Side-chain changes in a minibinder against a Cytophagales sugar phosphate isomerase/epimerase

A single tryptophan, lying in a loop with a phenylalanine and a histidine, marks the site on this sugar phosphate isomerase/epimerase from Cytophagales. All structures and outcomes here are computed, not measured, with binding judged from each variant's predicted interface.

Target sequence: MSHALTRRSFLTQTGLALAASPLISPLTAVATPSAAEDFSIHLFSKHAQFLGYDELARVAAELGFDGLDLTVRPGGHVEPERVETDLPKAVDAMKKAGLRPLMMTTAINDPADPLTRRVLETAAKQGIRTYRTAWFHYPDAGSLPEALAGFRQKMKGLAEMNRQLGLRGAYQNHAGTYVGSSLWEIHELLRETPPEAMGCQYDIRHATVEGGQSWTTGLRLIAPRINSLDVKDFQWEAAGGKSKLVNKPLGEGTVEFARYFQMLKKLGIWGPISLHFEYDLGGAQEGSRTPTIPRETIFAAMRSDLQTLRRMLKEAGLAG

Starting binder, 63 residues: MTDEEFTNAVIDFQISFPEDNLEEKLSEYDTREEKIEYLEKKAEDMPTEKSKKQMEELIESLK

Predicted structure:
């Protein structure tokens, strides 16, 4: 019996499944990103909140970014309560500079919040296609599996709004005690959402921090749900008997980028990239509007990491 | 207040105002006193008067 499943049998079964798929095809209405979106590189605007919209867009274009990942959240470039007024201004600035208004980062995690619909409707009208959610935190008491099931219901509510509006939502894996520090948590959080409506914004740095020796298993697990990517680097440093996490320029830390990009290629993972700058930039790494170092030093760091990332992608055969 | 309660208050703030990875930043400090001192410096660098007030309220709740 075990040898009855030959390669011929597998190929025949695969062929029959493809031939039979038309009647179930409503699930195949998955929006596939255009080739122009596959590894486009976006400046995470958190790190440039000291710039107004026109200057932000001009600088990002001059540095060579394909677009922005615009902060549409409290303290960001666009305050959610002003979204109908200010998001169109930011998008107009991007268009004038030749940038695509593709990505935003939000504080959205609740489909019942009236601001959620206002932000998402405005973004859809402006041509934004993808957004990152906020996170959840487990309550102090009670069942963790039950809390996670509740958060899953919120993800499903957002996924339905996204489908109606033609948006892709994404939950970022994030190191620490947030919901979704483990890719297994992300898998469970998102297992009832279509990835094209609500998937994972995969962050290799957080995956390395939390995954240790098993980060590659987590990547394999979540691969079908990845619809966007975050990139940054870090290193563990000894500090008084403890290991301290220190953010680093790309390639100067411990993230195994060459191996990571080869896995993306092997697993068929694609998506726009948000490039983050979380090492010391005089406060800009933390979103400061008054950085304590010259702006040109910050721009030089951004340009250097962008060039490094483009080189790594090219070397992996993923050029974007 | 327990260390767990301290951490949870910081995370609840961070979810509502997600500009910083405060949990990660505060792990660099060994004592609650040092963590509060960092937050007091951060309050002076908040981008709006509203967010500064929110940080000041967090700090007061942690004392």

Each trial changes the binder and compares it with the reference, the best design up to that point.

Trial 1. If I15T and E19H are applied, predicted binding goes down. In helix 1, Ile15 rests against the target's Phe136, His137 and Tyr178, whereas threonine only grazes His137. Loop residue Glu19, as histidine, gives up a salt bridge to the target's Arg73 and hydrogen bonds to Gln49 and Gly76. Lost aromatic packing is a plausible cause, though the changes are not separated.

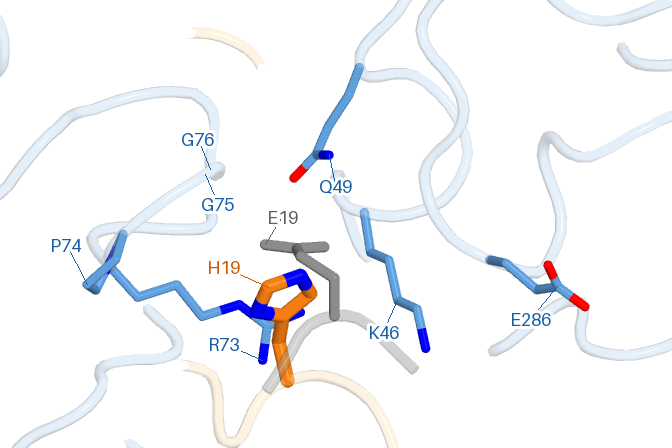
E19H, with the old side chain gray, the new one orange, and target residues including Lys46, Gln49 and Arg73 blue. Here and below, any dashes link polar atoms that lie close in one sampled model; a bond that most other predictions lack is treated as absent in the text.

Trial 2. Between the reference and the I11T, P18K, E24Y variant, the reference is predicted to bind far better. The variant cannot be placed reliably, so its contacts are unknown. In the reference, Ile11 lies against the target's His137 and Tyr178, Pro18 meets Arg73, and Glu24 in helix 2 pairs with Arg205. Lysine near an arginine, or removal of the acid, could each be costly.

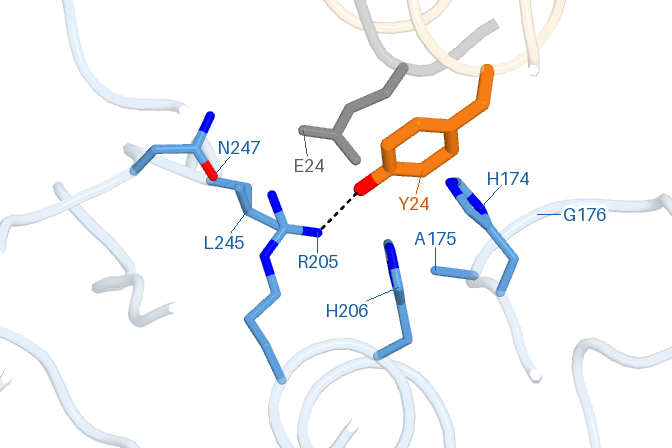
E24Y beside the target's Arg205, His206 and Leu245.

Trial 3. Engineered into the reference, E19L, S51T and L58F tighten predicted binding, and all are carried forward. Leu19 sheds the glutamate's polar bonds and holds no lasting contact. In helix 4, Thr51 newly brushes the target's Gly75 and Glu79, while position 58 stays clear. The binder's Asp20, Asn21 and Tyr38 gain contacts with the target's Lys46, His174 and Glu286, respectively, so the loop may settle better despite losses elsewhere.

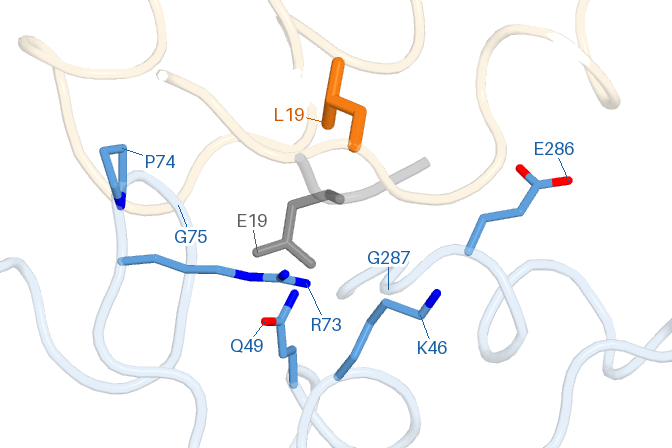
E19L near the target's Lys46, Gln49 and Arg73.

Trial 4. In silico, I11V, L19Q and T51S should leave affinity about the same, and the reference stands. Val11 keeps isoleucine's contacts with the target's His137 and Tyr178, suggesting that a smaller hydrophobic group suffices. Gln19 skims the target's Pro74, Gly75 and Glu286, and Ser51 loses threonine's faint contacts.

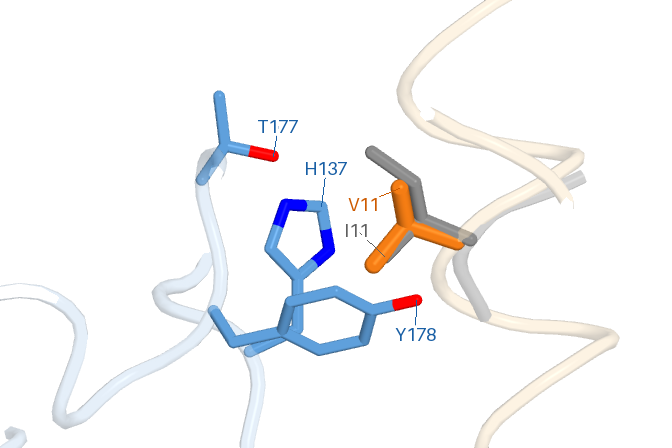
I11V with the target's His137, Thr177 and Tyr178.

Trial 5. With N21V, E23D and D45T applied, predicted binding falls sharply, and no dependable bound arrangement emerges. In the reference, Asn21 hydrogen-bonds to the target's His174 and Glu278, which a valine side chain cannot do. Asp45 in helix 3 bonds to the target's Arg289 backbone and Thr290, while Glu23 makes only glancing contact. Positions 21 and 45 are therefore the likelier causes.

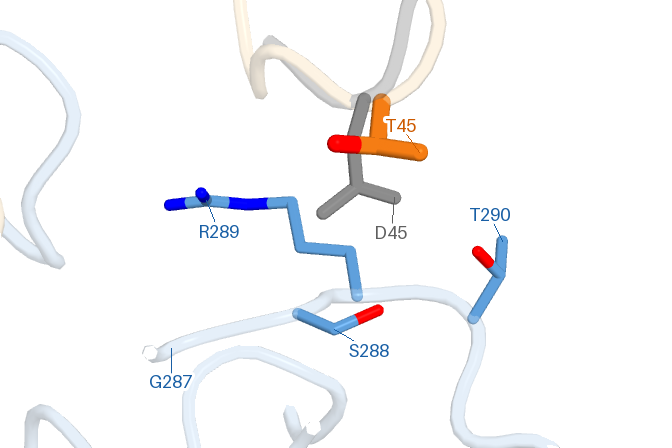
D45T, with the variant laid onto the earlier design's pose, beside the target's Ser288, Arg289 and Thr290.

Trial 6. Of the reference and the P18G variant, the variant is the better predicted binder, and it becomes the reference. Proline sits against the target's Arg73 and Ala107, whereas glycine only lightly meets Arg73 and Pro74. The contacts do not explain the gain, but glycine's backbone freedom may let the loop fit more easily.

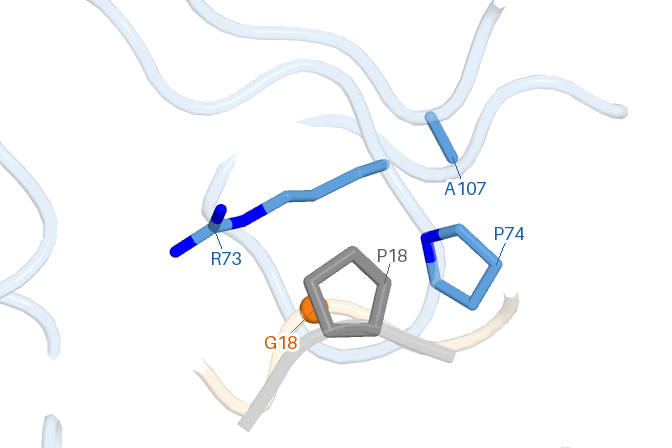
P18G with the target's Arg73, Pro74 and Ala107.

Trial 7. Introduced together, N8E, I15V and E28R greatly loosen predicted binding. In helix 1, Asn8 hydrogen-bonds to the target's Asp140; glutamate bonds to His137 instead and brings like charges together. Val15 retains the target's Trp135 and Phe136 but loses His137 and Tyr178. Position 28 is peripheral either way, so repulsion and reduced packing are the probable causes.

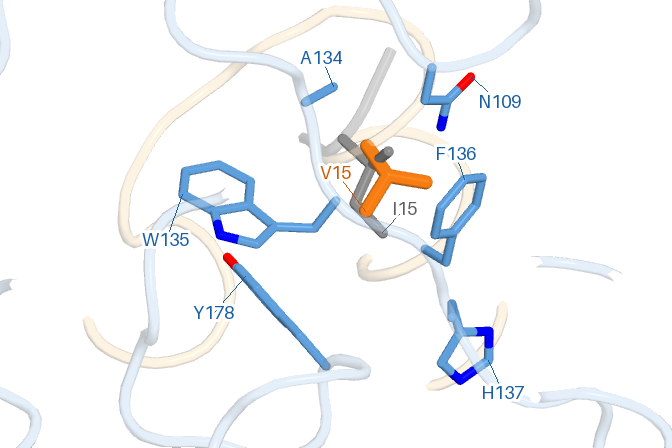
I15V among the target's Trp135, Phe136, His137 and Tyr178.

Trial 8. By calculation, E44K should leave affinity essentially unaltered, and it is not kept. Neither side chain at this helix 3 position has sustained contact with the target, which probably explains why reversing the charge matters so little.

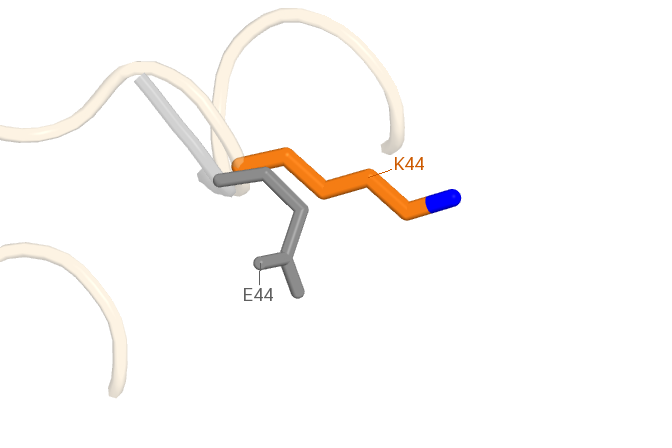
E44K, with no target residue close enough to be drawn.

Trial 9. If N8E, D12N and D45F are applied, predicted binding drops steeply. Glu8 again crowds the target's Asp140 with negative charge, and Asn12 loses aspartate's hydrogen bond to His137. Phe45 lies against the target's Ser288 and Thr292 but forfeits the bonds to Arg289 and Thr290. The binder's Lys25 also loses its salt bridge to Glu286. Any of these could contribute.

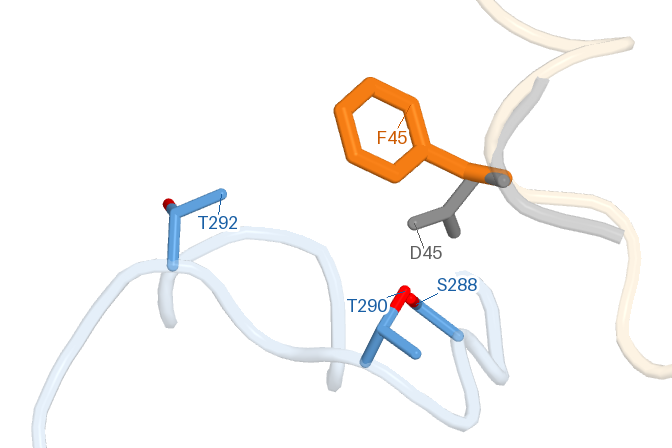
D45F, with the old binder laid onto the new pose, near the target's Ser288, Thr290 and Thr292.

Trial 10. Comparing the reference with the D12S, K42I, D45E variant, the prediction strongly favors the reference. Ser12 no longer hydrogen-bonds to the target's His137, and Ile42 in helix 3 cannot supply lysine's bond to the Glu286 backbone. Glu45 retains the bonds to the target's Arg289 and Thr290, so the loss may arise at position 42 or from the longer acid's fit.

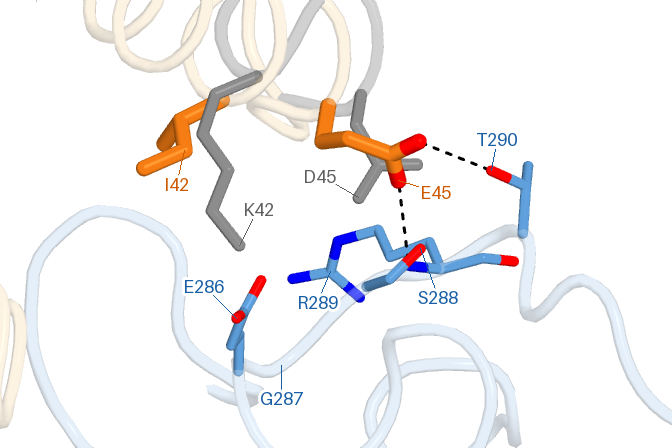
D45E and K42I along the target's loop from Glu286 to Thr290.

Trial 11. Built into the reference, E24F and D45E weaken predicted binding. Phe24 trades the salt bridge with the target's Arg205 for contact with Leu245. Glu45 bonds to the target's Ser288 and Thr290 but lets go of Arg289. The ring apparently fails to compensate for these losses.

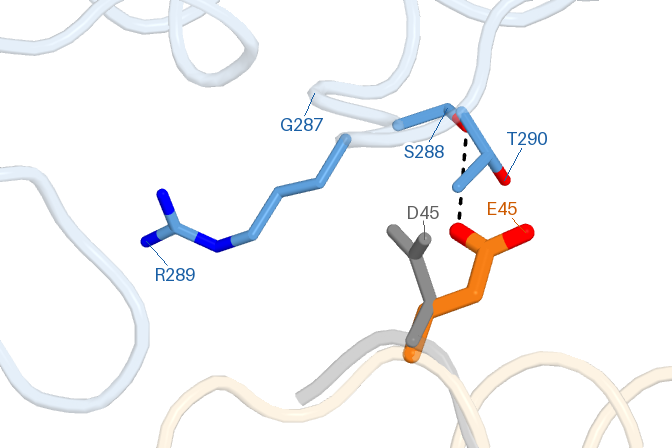
D45E beside the target's Ser288, Arg289 and Thr290.

Trial 12. In silico, I11E and D45F should lower affinity greatly. Glu11 stays against the target's His137 and Tyr178 and adds a hydrogen bond to Thr177, but puts a charge beside aromatic rings. Phe45 keeps only the target's Ser288, and the binder's Lys25 again parts from Glu286. The repeated losses suggest that this target loop suits a small polar partner.

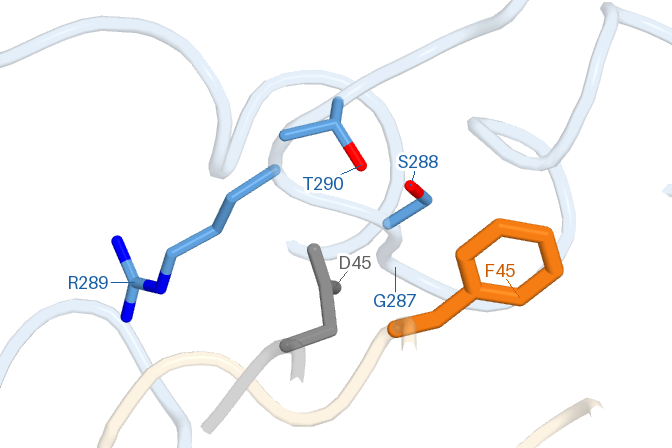
D45F with the target's Ser288, Arg289 and Thr290.

Trial 13. If F17M and Q54R are applied, predicted binding goes up, and both are carried forward. At the end of helix 1, Met17 meets the target's Pro74 as phenylalanine does, and Arg54 in helix 4 newly grazes it. The binder's Asp20 gains contacts with Phe44 and His174, and Thr51 bonds to Glu79, although Gln14 and Ile15 lose packing against Tyr178. Flexible methionine may ease this shift, but neither change is isolated.

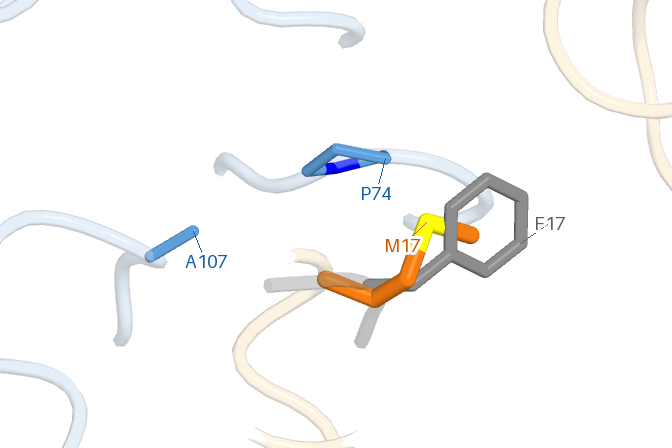
F17M near the target's Pro74 and Ala107.

Trial 14. Of the reference and the D12S, L19Y, P47E variant, neither is clearly the better predicted binder, so the reference stays. Ser12 drops the bond to the target's His137. Tyr19 lies against the target's Arg73 and bonds to the Pro74 backbone, while loop residue Glu47 gives up Gly75 and forms a salt bridge with Arg289. Gains and losses may cancel.

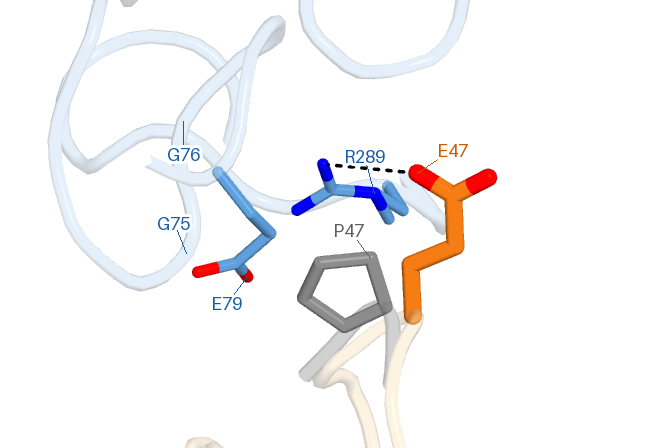
P47E with the target's Gly75, Glu79 and Arg289.

The best design comes from trial 13 and carries F17M, P18G, E19L, S51T, Q54R and L58F. Its interface is modelled with confidence, and it is predicted to bind far better than the start.

Final binder: MTDEEFTNAVIDFQISMGLDNLEEKLSEYDTREEKIEYLEKKAEDMPTEKTKKRMEEFIESLK

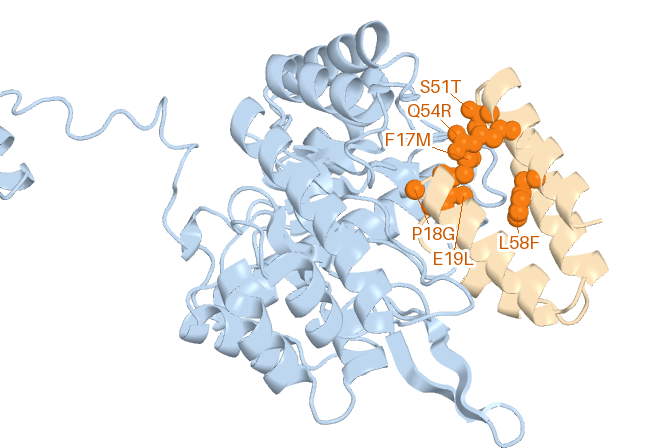
The whole final complex, with the target pale blue, the binder pale orange, and side chains that differ from the start as orange spheres.

The predictions favor hydrophobic side chains at binder positions 11 and 15, against the target's aromatic stretch from Trp135 to His137 and nearby Tyr178. Valine is tolerated at 11, while isoleucine is preferred at 15. They also favor glycine at 18, in a loop whose Asp20 pairs with the target's Lys46, Arg73 and Arg132 and whose Asn21 bonds to Glu278. Position 19 appears permissive.

Elsewhere the favored partners are polar: binder Asn8 for the target's Asp140, Glu24 for Arg205, Lys25, Tyr38 and Lys42 for Glu286, and Asp45 for Arg289 and Thr290. The predictions argue against an acid at 8, a polar group at 11, a smaller side chain at 15, an aromatic ring at 24, and threonine, phenylalanine or glutamate at 45. These cautions are inferences, since each comes from changes made in combination.